Target, a bacterial host attachment protein: MKTKTGLWIDHRKASILTINEKGEEMKEIVSDVEKQPRRSGDSPLKGSYESSQVPADNSRQRYFTRELNIYYDEVIACIRDAESILIFGPGEAKDELKKRLEGHHLGGRIVGIETVDKMTDGQIAAKIRQDFAE

Starting antibody Fv, with heavy (H:) and light (L:) chains each numbered sequentially: VH: EVQLQQSGAELVKPGASVKLSCTASGFTFRYSFVHWVKQRPEQGLEWIGRIIFARGVAKYDPKFQGKATITADTSSNSAYLQLSSLTSEDTAVYYCSRRVRQDALDYWGQGTLVTVSA VL: DIQMTQSPSSLSASLGGKVTITCKASQDILNFLAWYQHKPGKGPRLLIHYATKLQPGIPSRFSGSGSGRDYSFSISNLEPEDIATYYCLQGAKPPTFGGGTKLEIK

Computed backbone of the complex, before any changes:
Amino acid sequence: MKTKTGLWIDHRKASILTINEKGEEMKEIVSDVEKQPRRSGDSPLKGSYESSQVPADNSRQRYFTRELNIYYDEVIACIRDAESILIFGPGEAKDELKKRLEGHHLGGRIVGIETVDKMTDGQIAAKIRQDFAE
Amino acid sequence: EVQLQQSGAELVKPGASVKLSCTASGFTFRYSFVHWVKQRPEQGLEWIGRIIFARGVAKYDPKFQGKATITADTSSNSAYLQLSSLTSEDTAVYYCSRRVRQDALDYWGQGTLVTVSA
Amino acid sequence: DIQMTQSPSSLSASLGGKVTITCKASQDILNFLAWYQHKPGKGPRLLIHYATKLQPGIPSRFSGSGSGRDYSFSISNLEPEDIATYYCLQGAKPPTFGGGTKLEIK
């Protein structure tokens, strides 16, 4: 049985459709990268002592890189058994995922990389079904 | 700069076969779906089929099954369209195109004229 | 397969004017719709993808709209270089083109 997987991906989420002999399954993986570590608490009206402490640029970059890599590794765990992988998305995430798949020796599974805008899950599923249709 | 380079015009006899080429330069077809499109003189555009370049898996419009064969060669970064059992109905310009945007053929070759004449 | 009905088959319009071309799909194509300009001796030129998204380098006087089964393409402030044949293409299923619209400028 040949498993085929397509996914829409940006830095916030990945929407993944897997197609095999048993049918289709749609999954979503959500990134924590845009949930900055901020002091939660009182609203701005509750006081200045709550002030947002934005980490230094290097610390924020290391945090975002680490969170993105965790996210990409979760995506890879979901798709690693696919014989053919189609990656599409509006920004840099698709190329970053490609690079990470290559680091896992899975780059040979990639059959397409495409730039697309934001899509609904219905549009994502329809595209993947059409692109893998024989 | 030419990104998709198609082979030159062909003058062929009815009943023969012809193989047209489409070569990418400056980028790789490896991550692309490559499409072939036909335009008869004074007529519109017709989709023939496409190939998943990395896998060599083609899909055709039913009207072209048995007429057209699409193949890919990763070593030359090229896709091919073979047309068999040529008739005057096959006289047309044939375009290759690639898709790397959703549902849009965003790069096109210059076209190859095939003329089928006794 | 999805049938694309493009209207009109030909248009004649004045410089500086506006024209509108429509494509109707036989079923919902989920905005997987592109518009092309085609001139003799050249490959087709992609103008609009995803029904409404203007390609980089294409003048803003070109526009697309619609959803579901019903899509429109407009050219405002017509210029002589707009003389061409225009096509829609759906990509929701195996691609199919509309029949084309020849635009002439009188």
């Amino acid at each position: 049985m040949k498993t085929k997987t397509g996914l829409w991906i940006d830095h916030r989420k990945a929407s993944i459709l897997t197609i095999n002999e048993k049918g289709e399954e749609m999954k979503e993986i959500v990134s924590d990268v845009e949930k900055q570590p901020r002091r939660s608490g009182d609203s701005p009206l509750k006081g200045s002592y709550e002030s947002s402490q934005v980490p230094a640029d290097n610390s924020r970059q290391r945090y975002f890189t680490r969170e993105l890599n965790i996210y990409y590794d979760e995506v890879i765990a979901c798709i690693r058994d696919a014989e053919s992988i189609l990656i599409f998305g509006p920004g840099e995430a698709k190329d970053e995922l490609k690079k990470r798949l290559e680091g896992h020796h899975l780059g040979g599974r990639i059959v397409g990389i495409e730039t697309v805008d934001k899509m609904t899950d219905g549009q994502i599923a329809a595209k993947i079904r059409q692109d893998f249709a024989e | 700069e030419v990104q998709l380079q198609q082979s030159g015009a062909e003058l062929v006899k009815p009943g023969a076969s012809v193989k047209l080429s489409c070569t990418a330069s400056g980028f790789t077809f490896r991550y692309s779906f490559v499409h072939w499109v036909k335009q008869r003189p004074e007529q519109g555009l017709e989709w023939i089929g496409r190939i998943i370049f990395a896998r060599g898996v083609a899909k055709y419009d039913p009207k072209f099954q048995g007429k057209a064969t699409i193949t890919a060669d990763t070593s030359s970064n090229s896709a091919y369209l073979q047309l068999s059992s040529l008739t005057s109905e096959d006289t047309a310009v044939y375009y290759c195109s690639r898709r790397v945007r959703q549902d849009a053929l965003d790069y096109w070759g210059q076209g190859t004229l095939v003329t089928v004449s006794a | 397969d999805i049938q694309m009905t493009q209207s009109p088959s030909s248009l004649s319009a004045s410089l500086g004017g506006k024209v509108t071309i429509t494509c109707k799909a036989s079923q919902d194509i989920l905005n997987f719709l592109a518009w092309y300009q085609h001139k003799p001796g050249k490959g087709p030129r992609l103008l609009i993808h995803y029904a409404t998204k203007l390609q980089p380098g294409i003048p803003s006087r070109f526009s697309g709209s619609g959803s579901g089964r019903d899509y429109s393409f407009s050219i405002s402030n017509l210029e002589p270089e707009d003389i061409a044949t225009y096509y829609c293409l759906q990509g929701a299923k195996p691609p199919t083109f509309g029949g084309g619209t020849k635009l002439e400028i009188k």

All structures and binding changes here are computed predictions for each variant, not measurements.

Problem: What is the expected affinity change for H: isoleucine 52 to glutamate?

Solution: A large decrease. H:Ile52, in CDR-H2, rests against the target's Val111 (residues without a prefix are the target's). The variant cannot be placed reliably, so its contacts are unknown, but a charge probably suits this greasy spot poorly.

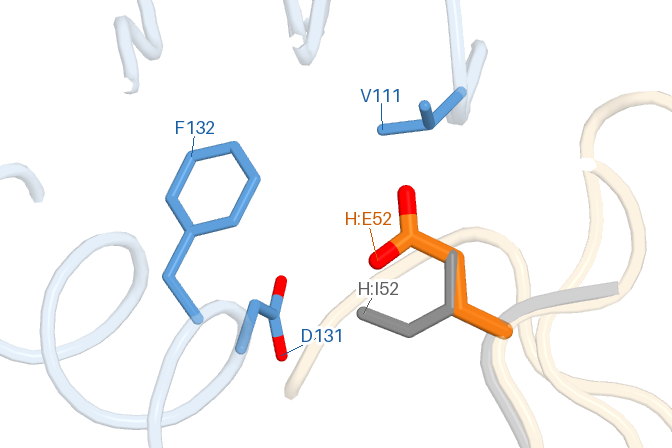
H: isoleucine 52 to glutamate, overlaid on the earlier pose near Val111, Asp131 and Phe132, with the old side chain gray, the new orange and target residues blue. In every panel, a dashed line is a polar contact in that particular model; the text goes by what most predictions agree on, which may be fewer bonds.

Problem: Are H: arginine 55 to alanine and H: valine 57 to isoleucine together predicted to improve on the running best?

Solution: Yes, an improvement, and both carry forward. H:Ala55 gives up arginine's hydrogen bonds to Ser84 and the Glu83 and Gly108 backbones but stays against Val111. H:Ile57, like valine, lies against Glu134. H:Phe33 gains Leu86 and H:Ile52 gains Phe132, although L:Lys93 loses its backbone bond to Gln130. Closer nonpolar packing may explain the gain, which neither substitution can claim alone.

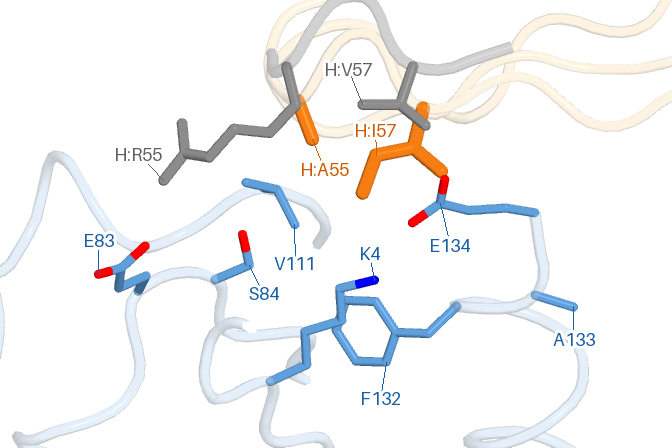
H: arginine 55 to alanine and H: valine 57 to isoleucine, near Ser84, Val111 and Glu134.

Problem: Do H: glutamine 102 to glycine and L: alanine 92 to leucine disrupt the predicted association?

Solution: No, it is essentially unaffected, and the running best stands. In CDR-H3, glutamine's contact with Val116 gives way to hydrogen bonds from the glycine backbone to Thr115 and Lys127. L:Leu92 only grazes Ala126 and Gln130. H:Arg101 gains a salt bridge with Asp117, but packing against Leu86, Phe132 and Val111 is reduced, perhaps cancelling the gains.

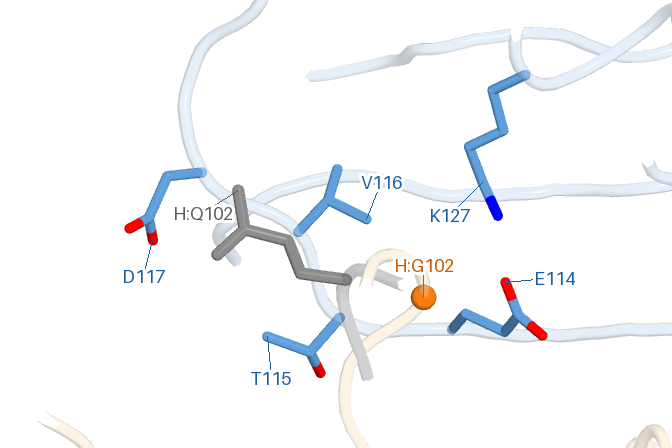
H: glutamine 102 to glycine, near Thr115, Val116 and Lys127.

Problem: How is affinity expected to change with H: arginine 30 to glutamate and L: lysine 93 to asparagine?

Solution: It falls sharply. H:Arg30, in CDR-H1, hydrogen-bonds to the backbone of Gly108 and Ile110, whereas glutamate merely brushes Val111. L:Asn93 engages Gln130 more closely than lysine did, adding a backbone hydrogen bond. The lost arginine is the likelier cause, though this pair cannot prove it.

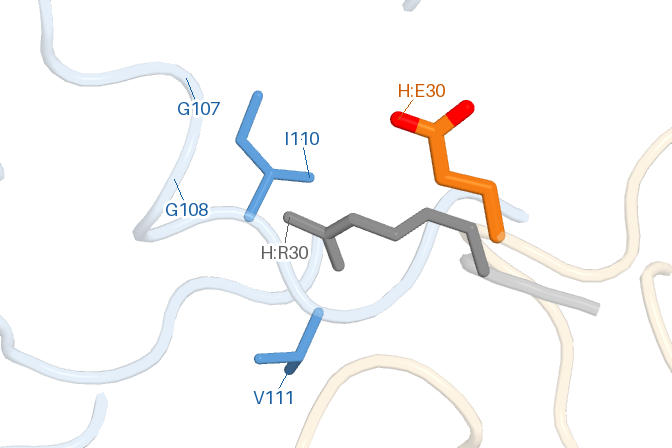
H: arginine 30 to glutamate, near Gly108, Ile110 and Val111.

Problem: Is H: glutamine 102 to aspartate predicted to beat the running best?

Solution: Yes, and it becomes the running best. Glutamine leaned on Val116. Aspartate bonds through its backbone to Glu114 and Thr115, and through its side chain to the Asp117 backbone. Fastening CDR-H3 along this strand apparently outweighs the nearby negative charge of Asp117.

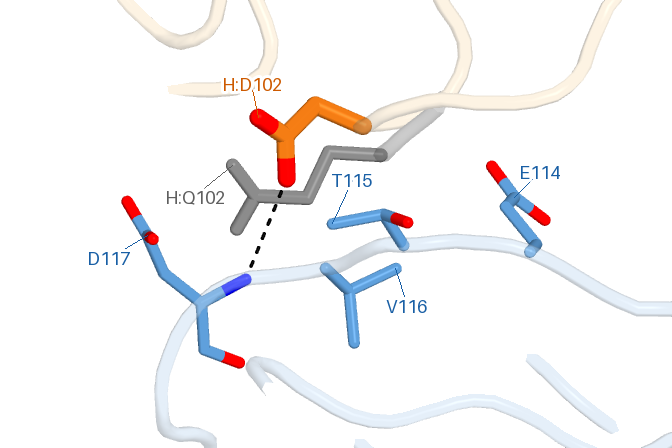
H: glutamine 102 to aspartate, near Glu114, Thr115, Val116 and Asp117.

Problem: Does H: arginine 30 to aspartate disrupt the modelled association?

Solution: Yes, severely. Arginine's bonds to the backbone of Gly107, Gly108 and Ile110 vanish, and aspartate finds no lasting partner. Both acids tried here suggest the same lesson: backbone carbonyls at this helix end want a hydrogen-bond donor, which a carboxylate cannot supply.

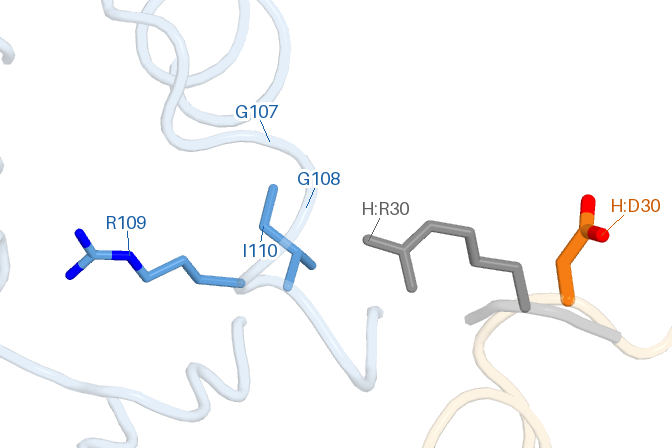
H: arginine 30 to aspartate, near Gly107, Gly108 and Ile110.

Problem: What is the expected affinity change for H: isoleucine 57 to arginine?

Solution: A decrease. Arginine turns isoleucine's packing against Glu134 into a salt bridge, but also approaches the positive Lys2 and Lys4. Meanwhile H:Ile52 loses Phe132 and H:Ala55 loses Val111. Repulsion and looser packing probably cost more than the bridge earns.

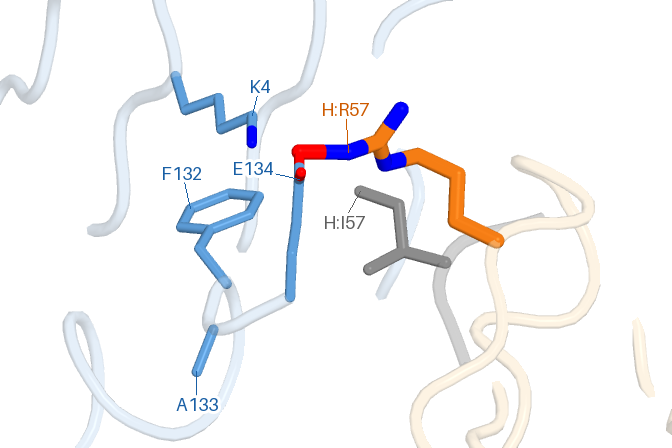
H: isoleucine 57 to arginine, near Lys4 and Glu134.

Problem: Is H: phenylalanine 33 to valine a predicted improvement on the running best?

Solution: No, a large step backward. The CDR-H1 ring lies against Leu86 and Asp131, while valine only skims Glu114. It seems too small to fill the space between the target's sheet and last helix.

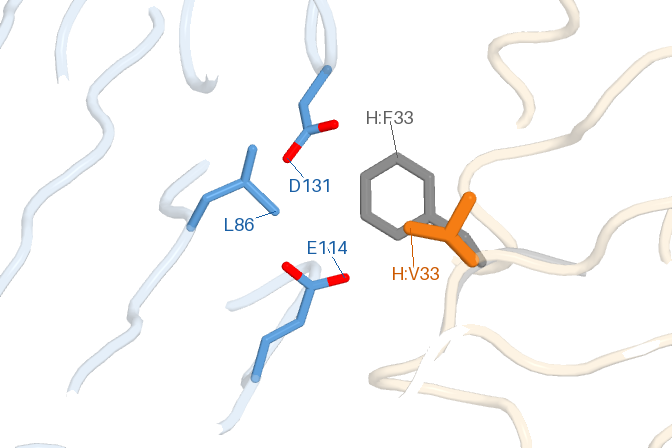
H: phenylalanine 33 to valine, near Leu86, Glu114 and Asp131.

Problem: Does L: alanine 92 to glycine disrupt the predicted association?

Solution: Yes, association is weakened. This CDR-L3 alanine makes only glancing contact with Gln130, and glycine makes none that persists. So small a loss hardly explains the result; glycine may loosen the loop.

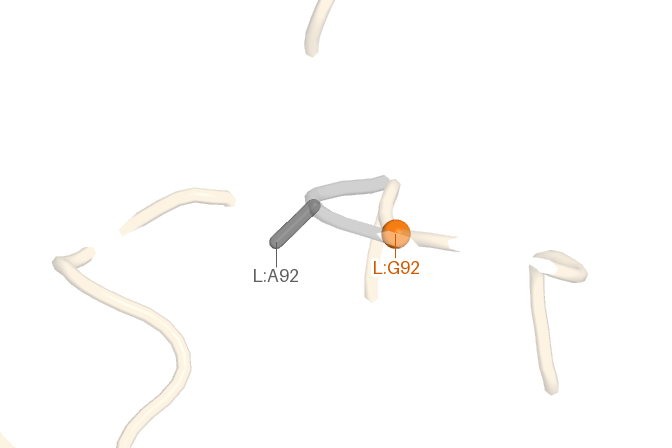
L: alanine 92 to glycine, with no target residue close enough to draw.

Problem: How is affinity expected to change with H: valine 100 to glycine?

Solution: It increases, and this design becomes the running best. H:Val100 shared a backbone hydrogen bond with Thr115, while glycine has no stable target contact. The contacts do not explain the gain, though glycine may let CDR-H3 bend more comfortably.

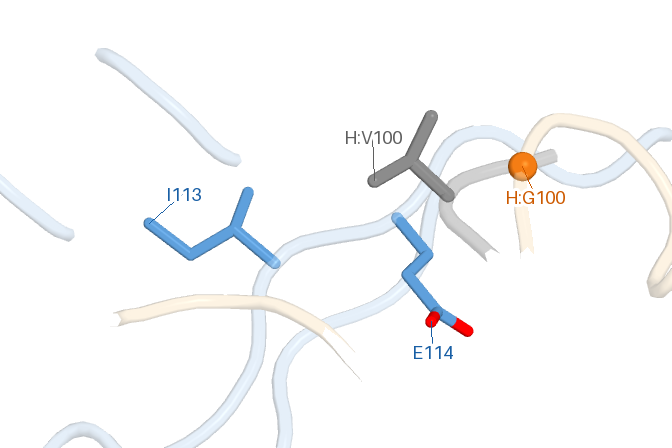
H: valine 100 to glycine, near Ile113 and Glu114.

Problem: Are H: arginine 50 to methionine and H: aspartate 102 to glycine predicted to improve on the running best?

Solution: No, they fall far behind. H:Arg50 hydrogen-bonds to the backbone of Gln130, Asp131 and Ala133, which methionine cannot do. H:Gly102 loses aspartate's bonds to Thr115 and Asp117. Glycine was tolerated there in an earlier pair, which casts suspicion on methionine, but either substitution could contribute.

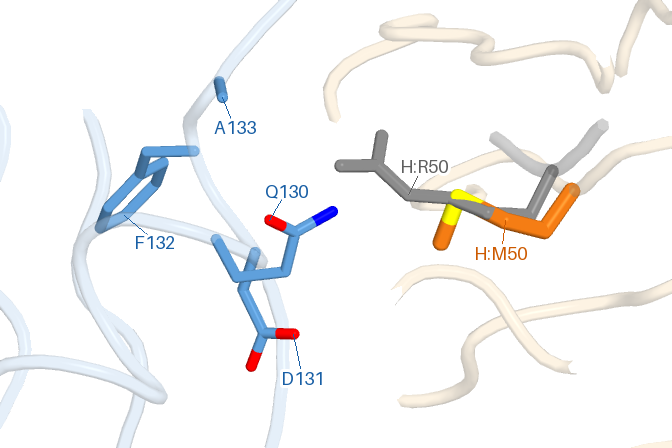
H: arginine 50 to methionine, near Gln130, Asp131 and Ala133.

Problem: Does L: phenylalanine 32 to methionine disrupt the modelled association?

Solution: No, it is about the same, and the running best stands. The CDR-L1 ring rests on Met119, while methionine keeps no regular contact. This packing apparently contributes little.

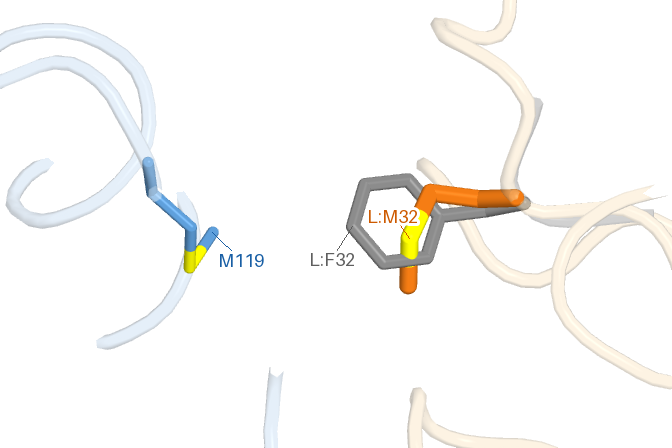
L: phenylalanine 32 to methionine, near Met119.

Problem: What is the expected affinity change for H: arginine 99 to tyrosine?

Solution: A large decrease. H:Arg99, in CDR-H3, forms salt bridges with Glu114 and Asp131 despite the nearby Lys127. Tyrosine only lies against Glu114, and H:Phe33, H:Arg50 and H:Arg101 also lose contacts. This acidic pair likely needs a positive partner.

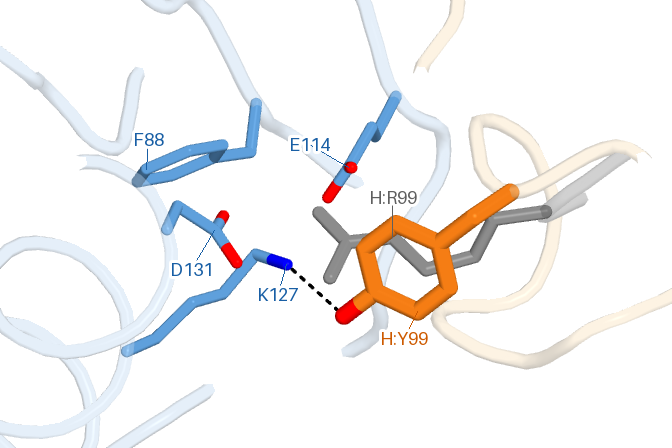
H: arginine 99 to tyrosine, near Glu114, Lys127 and Asp131.

Problem: Is H: threonine 28 to serine predicted to improve on the running best?

Solution: No, the two are roughly equal. Neither residue holds a contact with the target from this CDR-H1 position, so removing a methyl group plausibly matters little.

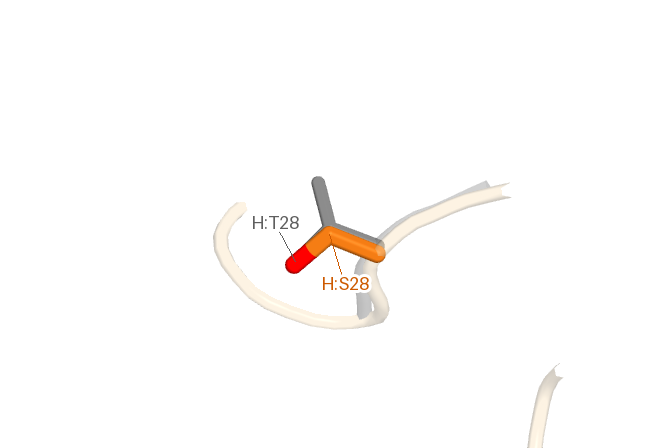
H: threonine 28 to serine, with no target residue close enough to draw.

Problem: Does H: tyrosine 31 to threonine disrupt the predicted association?

Solution: No, it barely changes, and the running best stands. In CDR-H1, tyrosine touches Lys98, Ile110, Gly112 and Ile113 and pairs with the Ile113 backbone. Threonine keeps only Gly112. New contacts from H:Arg99, H:Asp102 and H:Asp103 to Glu114 may compensate.

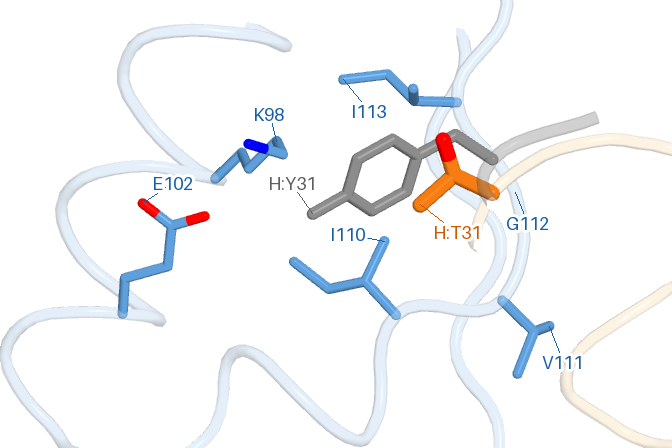
H: tyrosine 31 to threonine, near Lys98, Ile110, Gly112 and Ile113.

The best design overall carries H:Ala55, H:Ile57, H:Gly100 and H:Asp102, and is predicted to bind far better than the start: VH: EVQLQQSGAELVKPGASVKLSCTASGFTFRYSFVHWVKQRPEQGLEWIGRIIFAAGIAKYDPKFQGKATITADTSSNSAYLQLSSLTSEDTAVYYCSRRGRDDALDYWGQGTLVTVSA VL: DIQMTQSPSSLSASLGGKVTITCKASQDILNFLAWYQHKPGKGPRLLIHYATKLQPGIPSRFSGSGSGRDYSFSISNLEPEDIATYYCLQGAKPPTFGGGTKLEIK

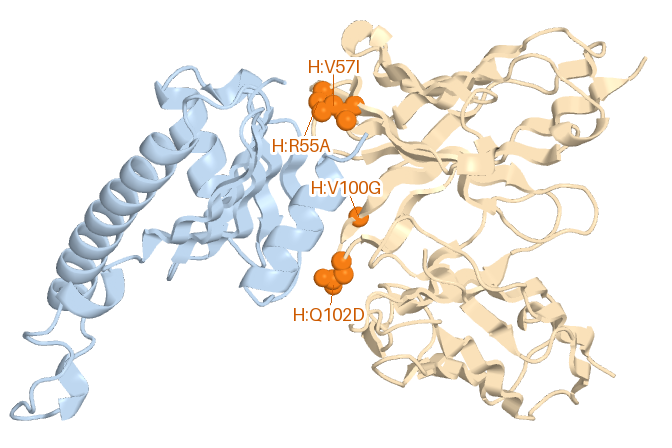
The final complex, target pale blue and binder pale orange, with side chains that differ from the start as orange spheres.

For this target, the predictions favor an interface carried mainly by the heavy chain. H:Arg99 supplies positive charge between Glu114 and Asp131. H:Arg30 donates hydrogen bonds to the backbone around Gly108 and Ile110, and H:Arg50 does likewise around Asp131, though its importance was never isolated. A large ring at H:33 and a nonpolar branch at H:52 cover Leu86, Val111 and Phe132, with H:Ala55 and H:Ile57 favored as a pair. CDR-H3 does best with glycine at H:100 and aspartate at H:102, beside Thr115 and Asp117.

H:28, H:31 and L:32 tolerate the substitutions tried. The predictions argue against acids at H:30 or H:52, arginine at H:57, a small side chain at H:33, loss of the charge at H:99, and glycine at L:92.